LST7 is a protein from the budding yeast Saccharomyces cerevisiae. The site addressed here by an antibody Fv combined a strand, nearby loops rich in charged residues, and part of a helix.

Target sequence: MSSTVISLAHFCDKHGPRIISVTQSAEKGTLGEELLVPDYPTESYCESCLLQFPEESTRSMRCFIEDVPFITTQYSSIRYQLLNSIIKRAFSEETMIYDNMPFIFFDDLRGLNLVIGFKLYDENARGNERRYCFILTVDSRSHDDSMKMLSEHWNFIIGGFDKMIAYIKNIHKSEFLGKNKTVENNLETLNNNAFIGSYLRANKSKFGRNLVSLTDDKFLFVRIHKWNSFLLHTVMNENKLP

Starting antibody: VH: QITLKESGPTLVKPTQTLTLTCTFSGFSLSTSGVSVSWIRQPPGKALEWLASIYWDNSKYNNPSLKSRLTVTKDTSKNQVVLTMTNMDPVDTATYYCARLQDYTYFDSWGQGTLVTVSS VL: DIQMTQSPSSLSTSVGDRVTITCRASQGISSYLAWYQQKPGKAPKLLIYEASSLQSGVASRFSGSGSGTDFTFTISSLQPEDVATYFCQQFYSYPRTFGQGTKLEIK

Backbone model:
Amino acid sequence: MSSTVISLAHFCDKHGPRIISVTQSAEKGTLGEELLVPDYPTESYCESCLLQFPEESTRSMRCFIEDVPFITTQYSSIRYQLLNSIIKRAFSEETMIYDNMPFIFFDDLRGLNLVIGFKLYDENARGNERRYCFILTVDSRSHDDSMKMLSEHWNFIIGGFDKMIAYIKNIHKSEFLGKNKTVENNLETLNNNAFIGSYLRANKSKFGRNLVSLTDDKFLFVRIHKWNSFLLHTVMNENKLP
Amino acid sequence: QITLKESGPTLVKPTQTLTLTCTFSGFSLSTSGVSVSWIRQPPGKALEWLASIYWDNSKYNNPSLKSRLTVTKDTSKNQVVLTMTNMDPVDTATYYCARLQDYTYFDSWGQGTLVTVSS
Amino acid sequence: DIQMTQSPSSLSTSVGDRVTITCRASQGISSYLAWYQQKPGKAPKLLIYEASSLQSGVASRFSGSGSGTDFTFTISSLQPEDVATYFCQQFYSYPRTFGQGTKLEIK
Repeated sequence: MSSTVISLAHFCDKHGPRIISVTQSAEKGTLGEELLVPDYPTESYCESCLLQFPEESTRSMRCFIEDVPFITTQYSSIRYQLLNSIIKRAFSEETMIYDNMPFIFFDDLRGLNLVIGFKLYDENARGNERRYCFILTVDSRSHDDSMKMLSEHWNFIIGGFDKMIAYIKNIHKSEFLGKNKTVENNLETLNNNAFIGSYLRANKSKFGRNLVSLTDDKFLFVRIHKWNSFLLHTVMNENKLP
Repeated sequence: QITLKESGPTLVKPTQTLTLTCTFSGFSLSTSGVSVSWIRQPPGKALEWLASIYWDNSKYNNPSLKSRLTVTKDTSKNQVVLTMTNMDPVDTATYYCARLQDYTYFDSWGQGTLVTVSS
Repeated sequence: DIQMTQSPSSLSTSVGDRVTITCRASQGISSYLAWYQQKPGKAPKLLIYEASSLQSGVASRFSGSGSGTDFTFTISSLQPEDVATYFCQQFYSYPRTFGQGTKLEIK
């Protein structure tokens, strides 16, 4: 079982803290079939919570780096309940200010967690923003051992998360500016934006948007999977024991 | 190095079923977003996508050809098979298999095989 | 189905000339468009992906631009080996569809 995972989570207006994706590795030379989830229920997922690959029938992704399989899924196979406790804590931390500043906490059940939060503007969301975080979880028996492992890879992991977050923010900004300039211009000619905006948000609060819609990048989760797989592979290679 | 090669009959009579095999090497169908796809090109005309099969056995067929197409794979032989029923002279074309990667475009193509449909 | 319309359908120019081919999608396809070169009797070869990205091993005289519905393929200085038919292809949705092609010849 992989002891280190990368998660993407958000705070859903409807469901609270939810995992969008988890990237894990399996044993070198295997296909990692135990981590694949061919069928899982999606009726409890709203649009904003849903992991979306370009083809609708695909709910997991697998790649191989030097014969090590890396698998990204939405639901946790055996870790979902424990990861849910981690994301609830991450989104309740008052020191998380969603400005790409990392923070760390230790969970007695889940080990050491490195968290970077960020926000995206969404007119359909409560407060016009959606909150996200990337989480590296190192599941070790010892806090000291986990801290040593994290400190050796600190700059690499933070830089890796920062690059993906910057990518997401940049393509979201391009999509937002293109659409919202048109909408704001039209509303500006009608009447007071405060009243119209409140009415529109109330009518749209039931239609949350996932990251694909917010960025207009249907391959976004393919990119996230491949990047997170690369980050995990690098960390595993440098910490591999004979 | 990636290779794909089409094989099968070059002459088919109207109403018969065409079976073409794509044999490939240099990549794995166990990687997500990768498919082996079939595309045809009638002489002097545009390319037409026919069918795709992915690592998880997900399949897509061109709706203009509906139930005439069946695509299957044999992972032990690195082969993908296209079956097309009720052939007609208008189906005369060069048939290609190609690799599609990351759910996107066709980055590697076979040489193609000309299939002529006539009495 | 997304229809892809290319213009012109054929083109005859001189070595060294700048060549421009356009492709129009029947609906918005973002930047999910590829350009292929097909020489007579050969399979297509990928040149440009995601509208403007040059495939590895492809000469820098080839380029692409555009997004949404209107796309342009350019050869900055035509070479004799560029005699071919050029196709655009959208990968926004299934069915994958191709332009009808532009046949390029040298005078």

All structures and binding effects were computed rather than measured, so they may be mistaken. Antibody residues carry H: or L: for the heavy or light chain, target residues have no prefix, and numbering is sequential along each chain.

In the starting model, H:S30 and H:S32 hydrogen-bonded to the strand at R62, while H:Y103, H:T104, L:Y32 and L:F91 gathered around F219. Salt bridges joined H:D102 to K226 and L:E50 to R223. Each variant was built on and compared with the baseline, the best design up to that point.

## Variant 1: H:Y103 and the light chain

With H:Y103S, L:S30R, L:E50D and L:F91I, predicted binding was greatly reduced. H:Y103 had lain against P54, E55, F219 and V222, and L:F91 against F219. Removing both rings while shortening the acid that reached R223 plausibly cost too much, but the antibody could not be placed reliably enough to read new contacts.

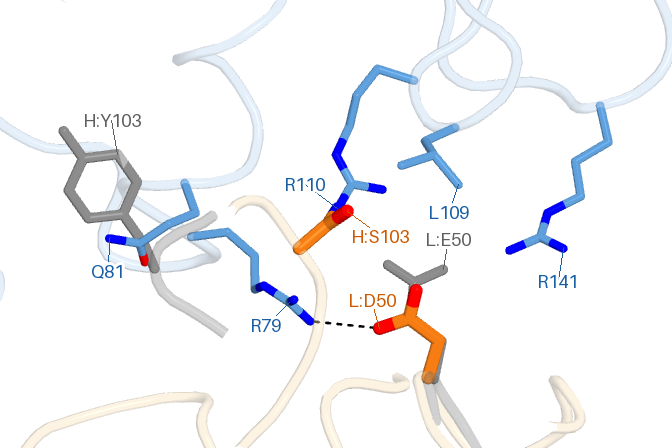
H:Y103S and L:E50D, with the old binder overlaid on the new pose, showing old side chains in gray, new ones in orange and target R79, Q81, L109, R110 and R141 in blue. These views use one predicted model apiece and draw its polar contacts as dashes; the discussion ignores those that don't recur across predictions.

## Variant 2: Four loops

The combination of H:T31I, H:S32V, H:D102W, L:Y32V and L:Y92Q underperformed badly in silico. No dependable binding mode emerged. The replacements removed the hydroxyl of H:S32 beside R62, the charge paired with K226 and a ring covering K218 and F219, any of which could have mattered.

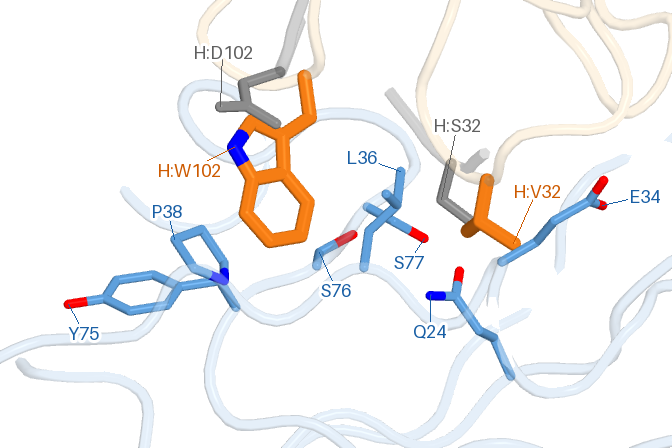
H:D102W and H:S32V, with the old binder overlaid on the new pose near E34, L36, P38 and Y75.

## Variant 3: CDR-H2 and L:S30

Together, H:D56E, H:N57R, H:S58K, H:K59T and L:S30N were predicted to strengthen binding greatly, and became the baseline. L:S30 had only grazed D216, whereas asparagine hydrogen-bonded to both its backbone and side chain. The heavy-chain positions made little or no contact before or after. The amide's longer reach was therefore an appealing explanation, though it was never tested alone.

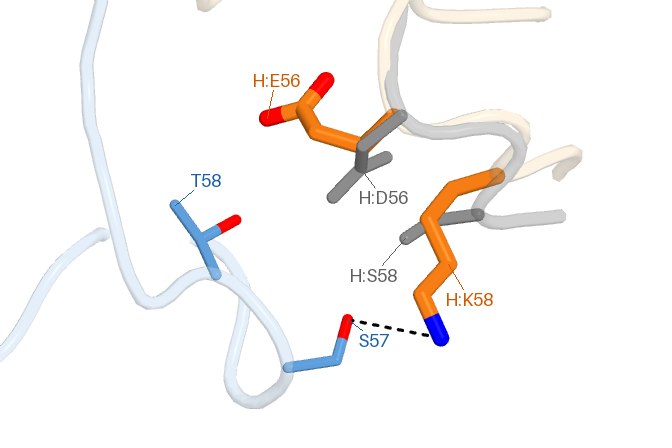
H:D56E and H:S58K beside S57 and T58.

## Variant 4: Charges in CDR-H1

Predicted binding was essentially unchanged by H:S30R, H:T31E and H:S108Y, which were not kept. Arginine preserved the R62 and F64 contacts and added a salt bridge to D67. Glutamate reached F64 as well as C63, and H:Y108 made no lasting contact. These extra interactions brought no net gain.

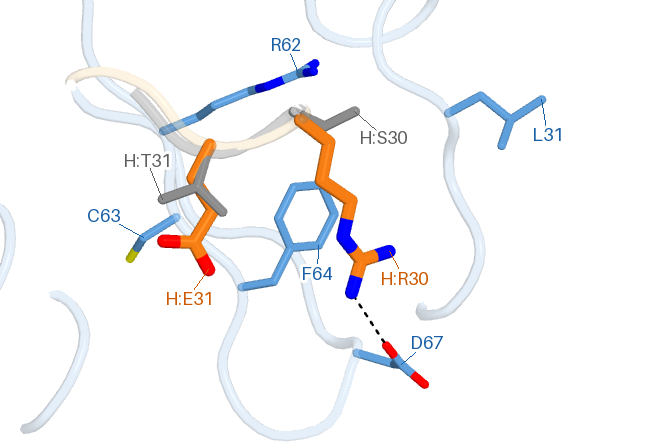
H:S30R and H:T31E with R62, C63, F64 and D67.

## Variant 5: Three polar positions

The modelled interface deteriorated sharply with H:S32V, H:E56Q and L:N30R. The antibody's placement became uncertain. Valine lacks the hydroxyl that had bonded to the R62 backbone, and arginine may have been too long to reproduce asparagine's bonds to D216.

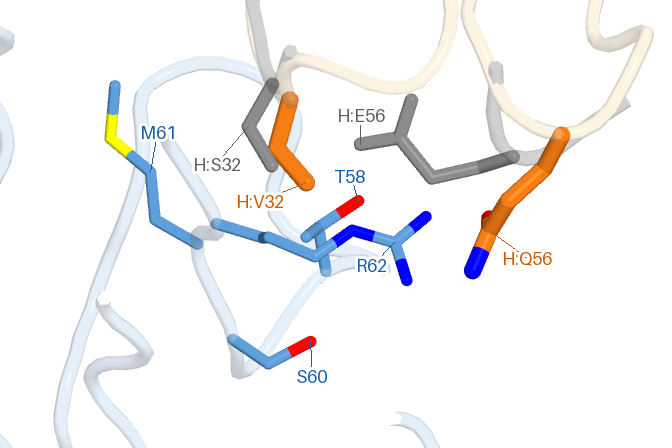
H:S32V and H:E56Q near T58, S60, M61 and R62.

## Variant 6: Across the heavy-chain loops

H:S30R, H:R57D and H:Q101W underperformed by a wide margin in silico. H:R30 kept its backbone bond to R62 but traded F64 for target L31, and position 57 stayed out of contact. H:W101 brushed K226, which lost its packing with H:D102, and H:W55 slipped off target L36. The bulky tryptophan may have disturbed its neighbours.

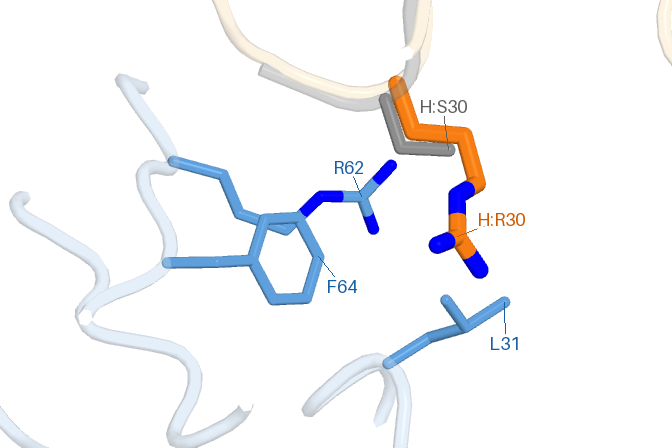
H:S30R with target L31, R62 and F64.

## Variant 7: Arginine and glycine

Pairing H:S30R with H:R57G left predicted binding about level, so the baseline stood. Arginine added target L31 to serine's contacts, while glycine made no steady contact. Nearby, H:K58 gained bonds to the E55 and E56 backbones as H:Y60 let go of E55, perhaps an even trade.

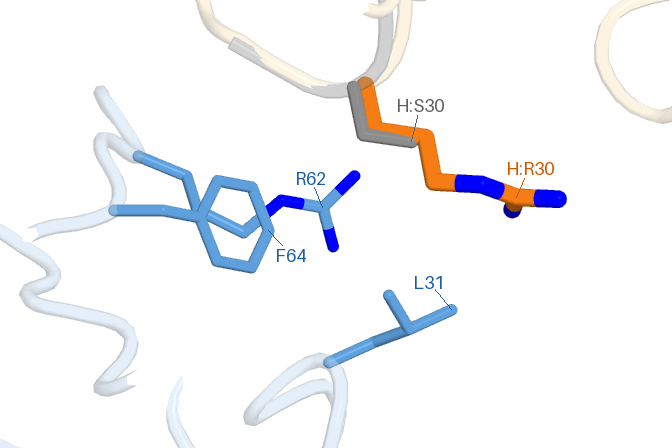
H:S30R beside target L31, R62 and F64.

## Variant 8: Valine, leucine and glutamine

H:S30V, H:W55L and H:E56Q were predicted to weaken binding severely. Leucine still touched target L36 and R62, as tryptophan had, and glutamine also reached L36. However, H:V30 left R62 and F64 for target L31, and H:S32 lost M61 and both bonds to the R62 backbone, gaining a different bond to that residue. CDR-H1 appeared to have slid out of alignment with the strand.

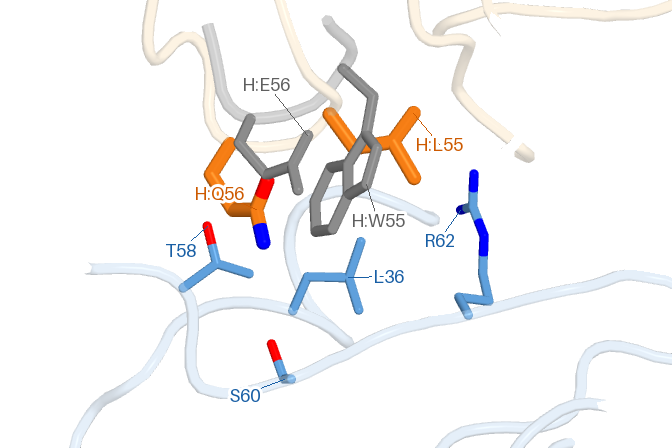
H:W55L and H:E56Q with target L36, T58, S60 and R62.

## Variant 9: Earlier replacements recombined

With H:S30R, H:R57D and H:S108Y, the design slightly outperformed the baseline in silico and replaced it. Arginine added target L31 while retaining R62 and F64. The other two made no steady contact, although L:Y94 now touched E55 and L:R96 formed a salt bridge with it. Variant 6 had differed only in carrying H:Q101W instead of H:S108Y, which cast further suspicion on that tryptophan.

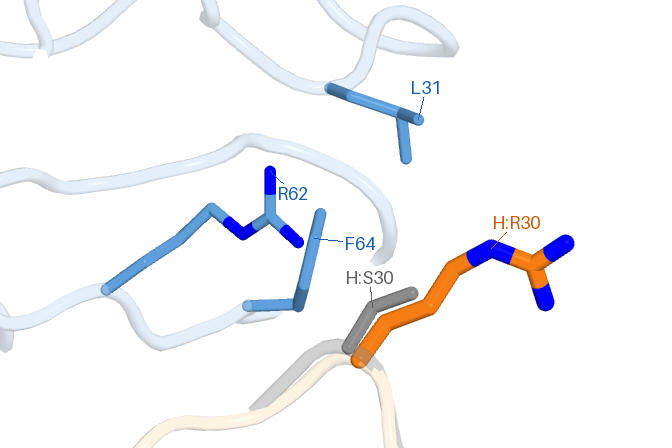
H:S30R alongside target L31, R62 and F64.

## Variant 10: Two tryptophans and an arginine

Predicted binding was heavily reduced by H:T31W, H:S32W and H:E56R. H:W31 moved from C63 to F64, and H:R56 bonded to T58, replacing an acid that had sat near the target's own E56. H:W32 spread over F53, P54, T58, M61 and V222 and bonded to the S60 backbone, but lost serine's bonds to R62. Broader packing apparently could not substitute for that pairing.

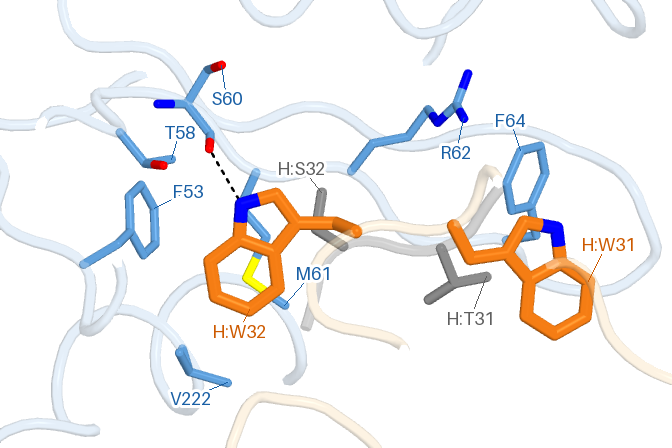
H:S32W and H:T31W among F53, S60, M61, R62 and F64.

## Variant 11: Aromatics in and out

H:S32Y, L:E50W and L:Y92S made the modelled interface deteriorate drastically. The model offered no trustworthy arrangement of the complex. Tyrosine probably crowded the strand where serine had fitted, and tryptophan could not form the salt bridge to R223. L:Y92 had bonded to K218 through its backbone, making that replacement harder to judge.

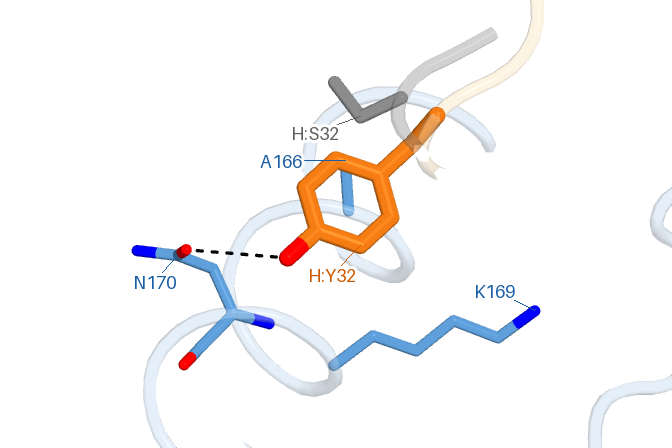
H:S32Y, with the old binder overlaid on the new pose near A166, K169 and N170.

## Variant 12: Smaller side chains

H:S35A with H:E56D performed about as well as the baseline in silico and was not adopted. Position 35 had no steady target contact in either form. The shorter acid rested on T58 and no longer sat close to the like charge of E56, but H:W55 lost R62, possibly offsetting any relief.

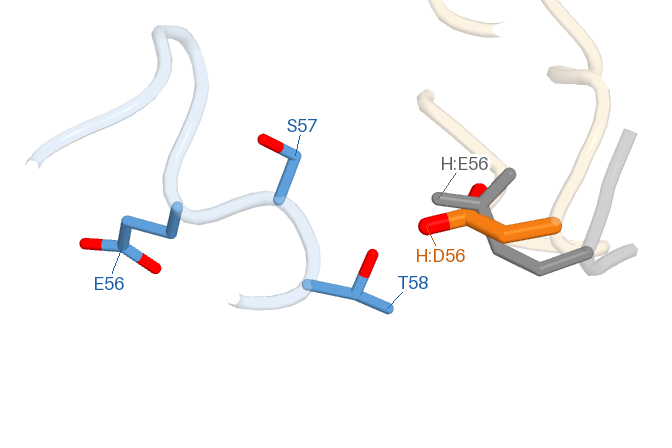
H:E56D near target E56, S57 and T58.

## Variant 13: Two tyrosines and a serine

The modelled interface improved with H:S35A, H:Y60R and L:Y94W, and all three were carried forward. H:Y60 had leaned on E55 and bonded to its backbone. Arginine kept the packing and formed a salt bridge, while the one from L:R96 disappeared. L:W94 hydrogen-bonded to E55 where tyrosine had only packed, and H:Y54 gained a bond there too. With H:A35 out of contact, better partners for this acid seemed the likeliest cause.

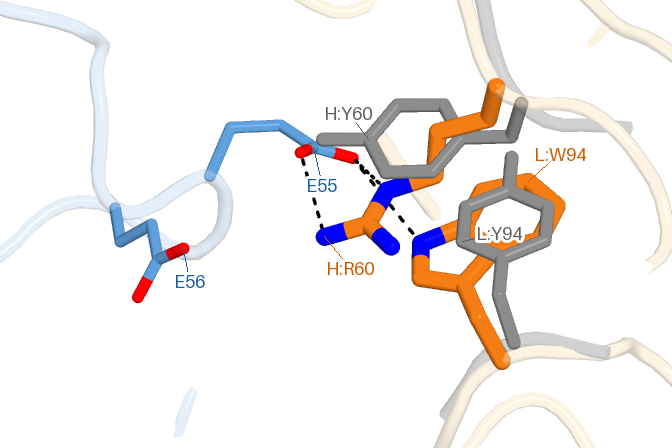
H:Y60R and L:Y94W with target E55 and E56.

## Variant 14: Tyrosine, phenylalanine and leucine

H:K58Y, H:Y103F and L:F91L were predicted to weaken binding greatly. H:Y58 exchanged lysine's bonds to S57 and T58 for one to E55. H:F103 lost M61 and F219, and L:L91 also left F219, merely skimming K218. Even conservative replacements seemed able to loosen this aromatic cluster, though the loss of lysine may have contributed.

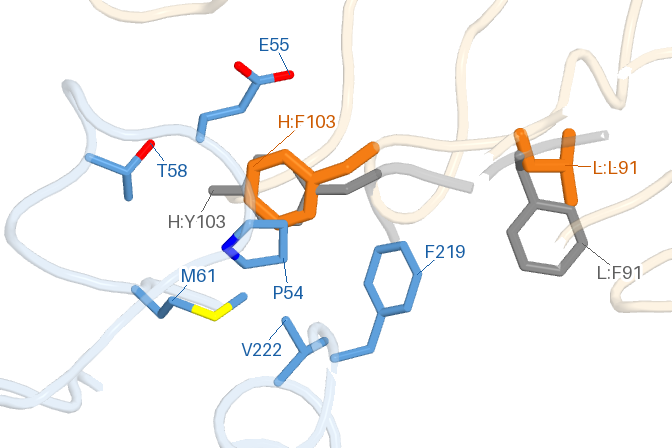
H:Y103F and L:F91L with P54, E55, M61, F219 and V222.

## What the predictions favored

Variant 13 was the best design, far outperforming the start in silico by accumulating the replacements of variants 3, 9 and 13.

Final antibody: VH: QITLKESGPTLVKPTQTLTLTCTFSGFSLRTSGVAVSWIRQPPGKALEWLASIYWEDKTRNNPSLKSRLTVTKDTSKNQVVLTMTNMDPVDTATYYCARLQDYTYFDYWGQGTLVTVSS VL: DIQMTQSPSSLSTSVGDRVTITCRASQGINSYLAWYQQKPGKAPKLLIYEASSLQSGVASRFSGSGSGTDFTFTISSLQPEDVATYFCQQFYSWPRTFGQGTKLEIK

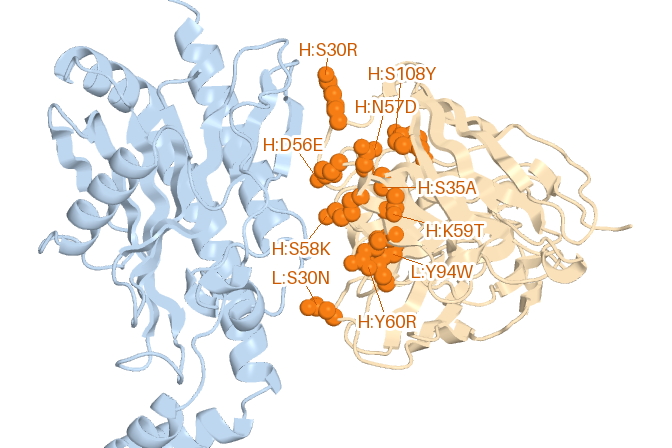
The final complex, with LST7 pale blue, the antibody pale orange and side chains that differ from the start as orange spheres.

The predictions favored a small hydroxyl side chain at H:S32, paired with the R62 backbone and flanked by H:W55, and an aromatic cluster of H:Y103, L:Y32 and L:F91 around F219. Around these they favored matched polar partners: H:R60 and L:W94 for E55, L:N30 for D216, H:K58 for S57 and T58, and the acids H:D102 and L:E50 for K226 and R223. Heavy-chain position 30 accepted serine or arginine, and position 57 was tolerant.

Because replacements always came in groups, individual preferences remained inferences. The changes to avoid, judging by the models, were larger residues at H:S32, tryptophan at H:Q101, removal of the acids facing the helix, and alteration of the rings around F219.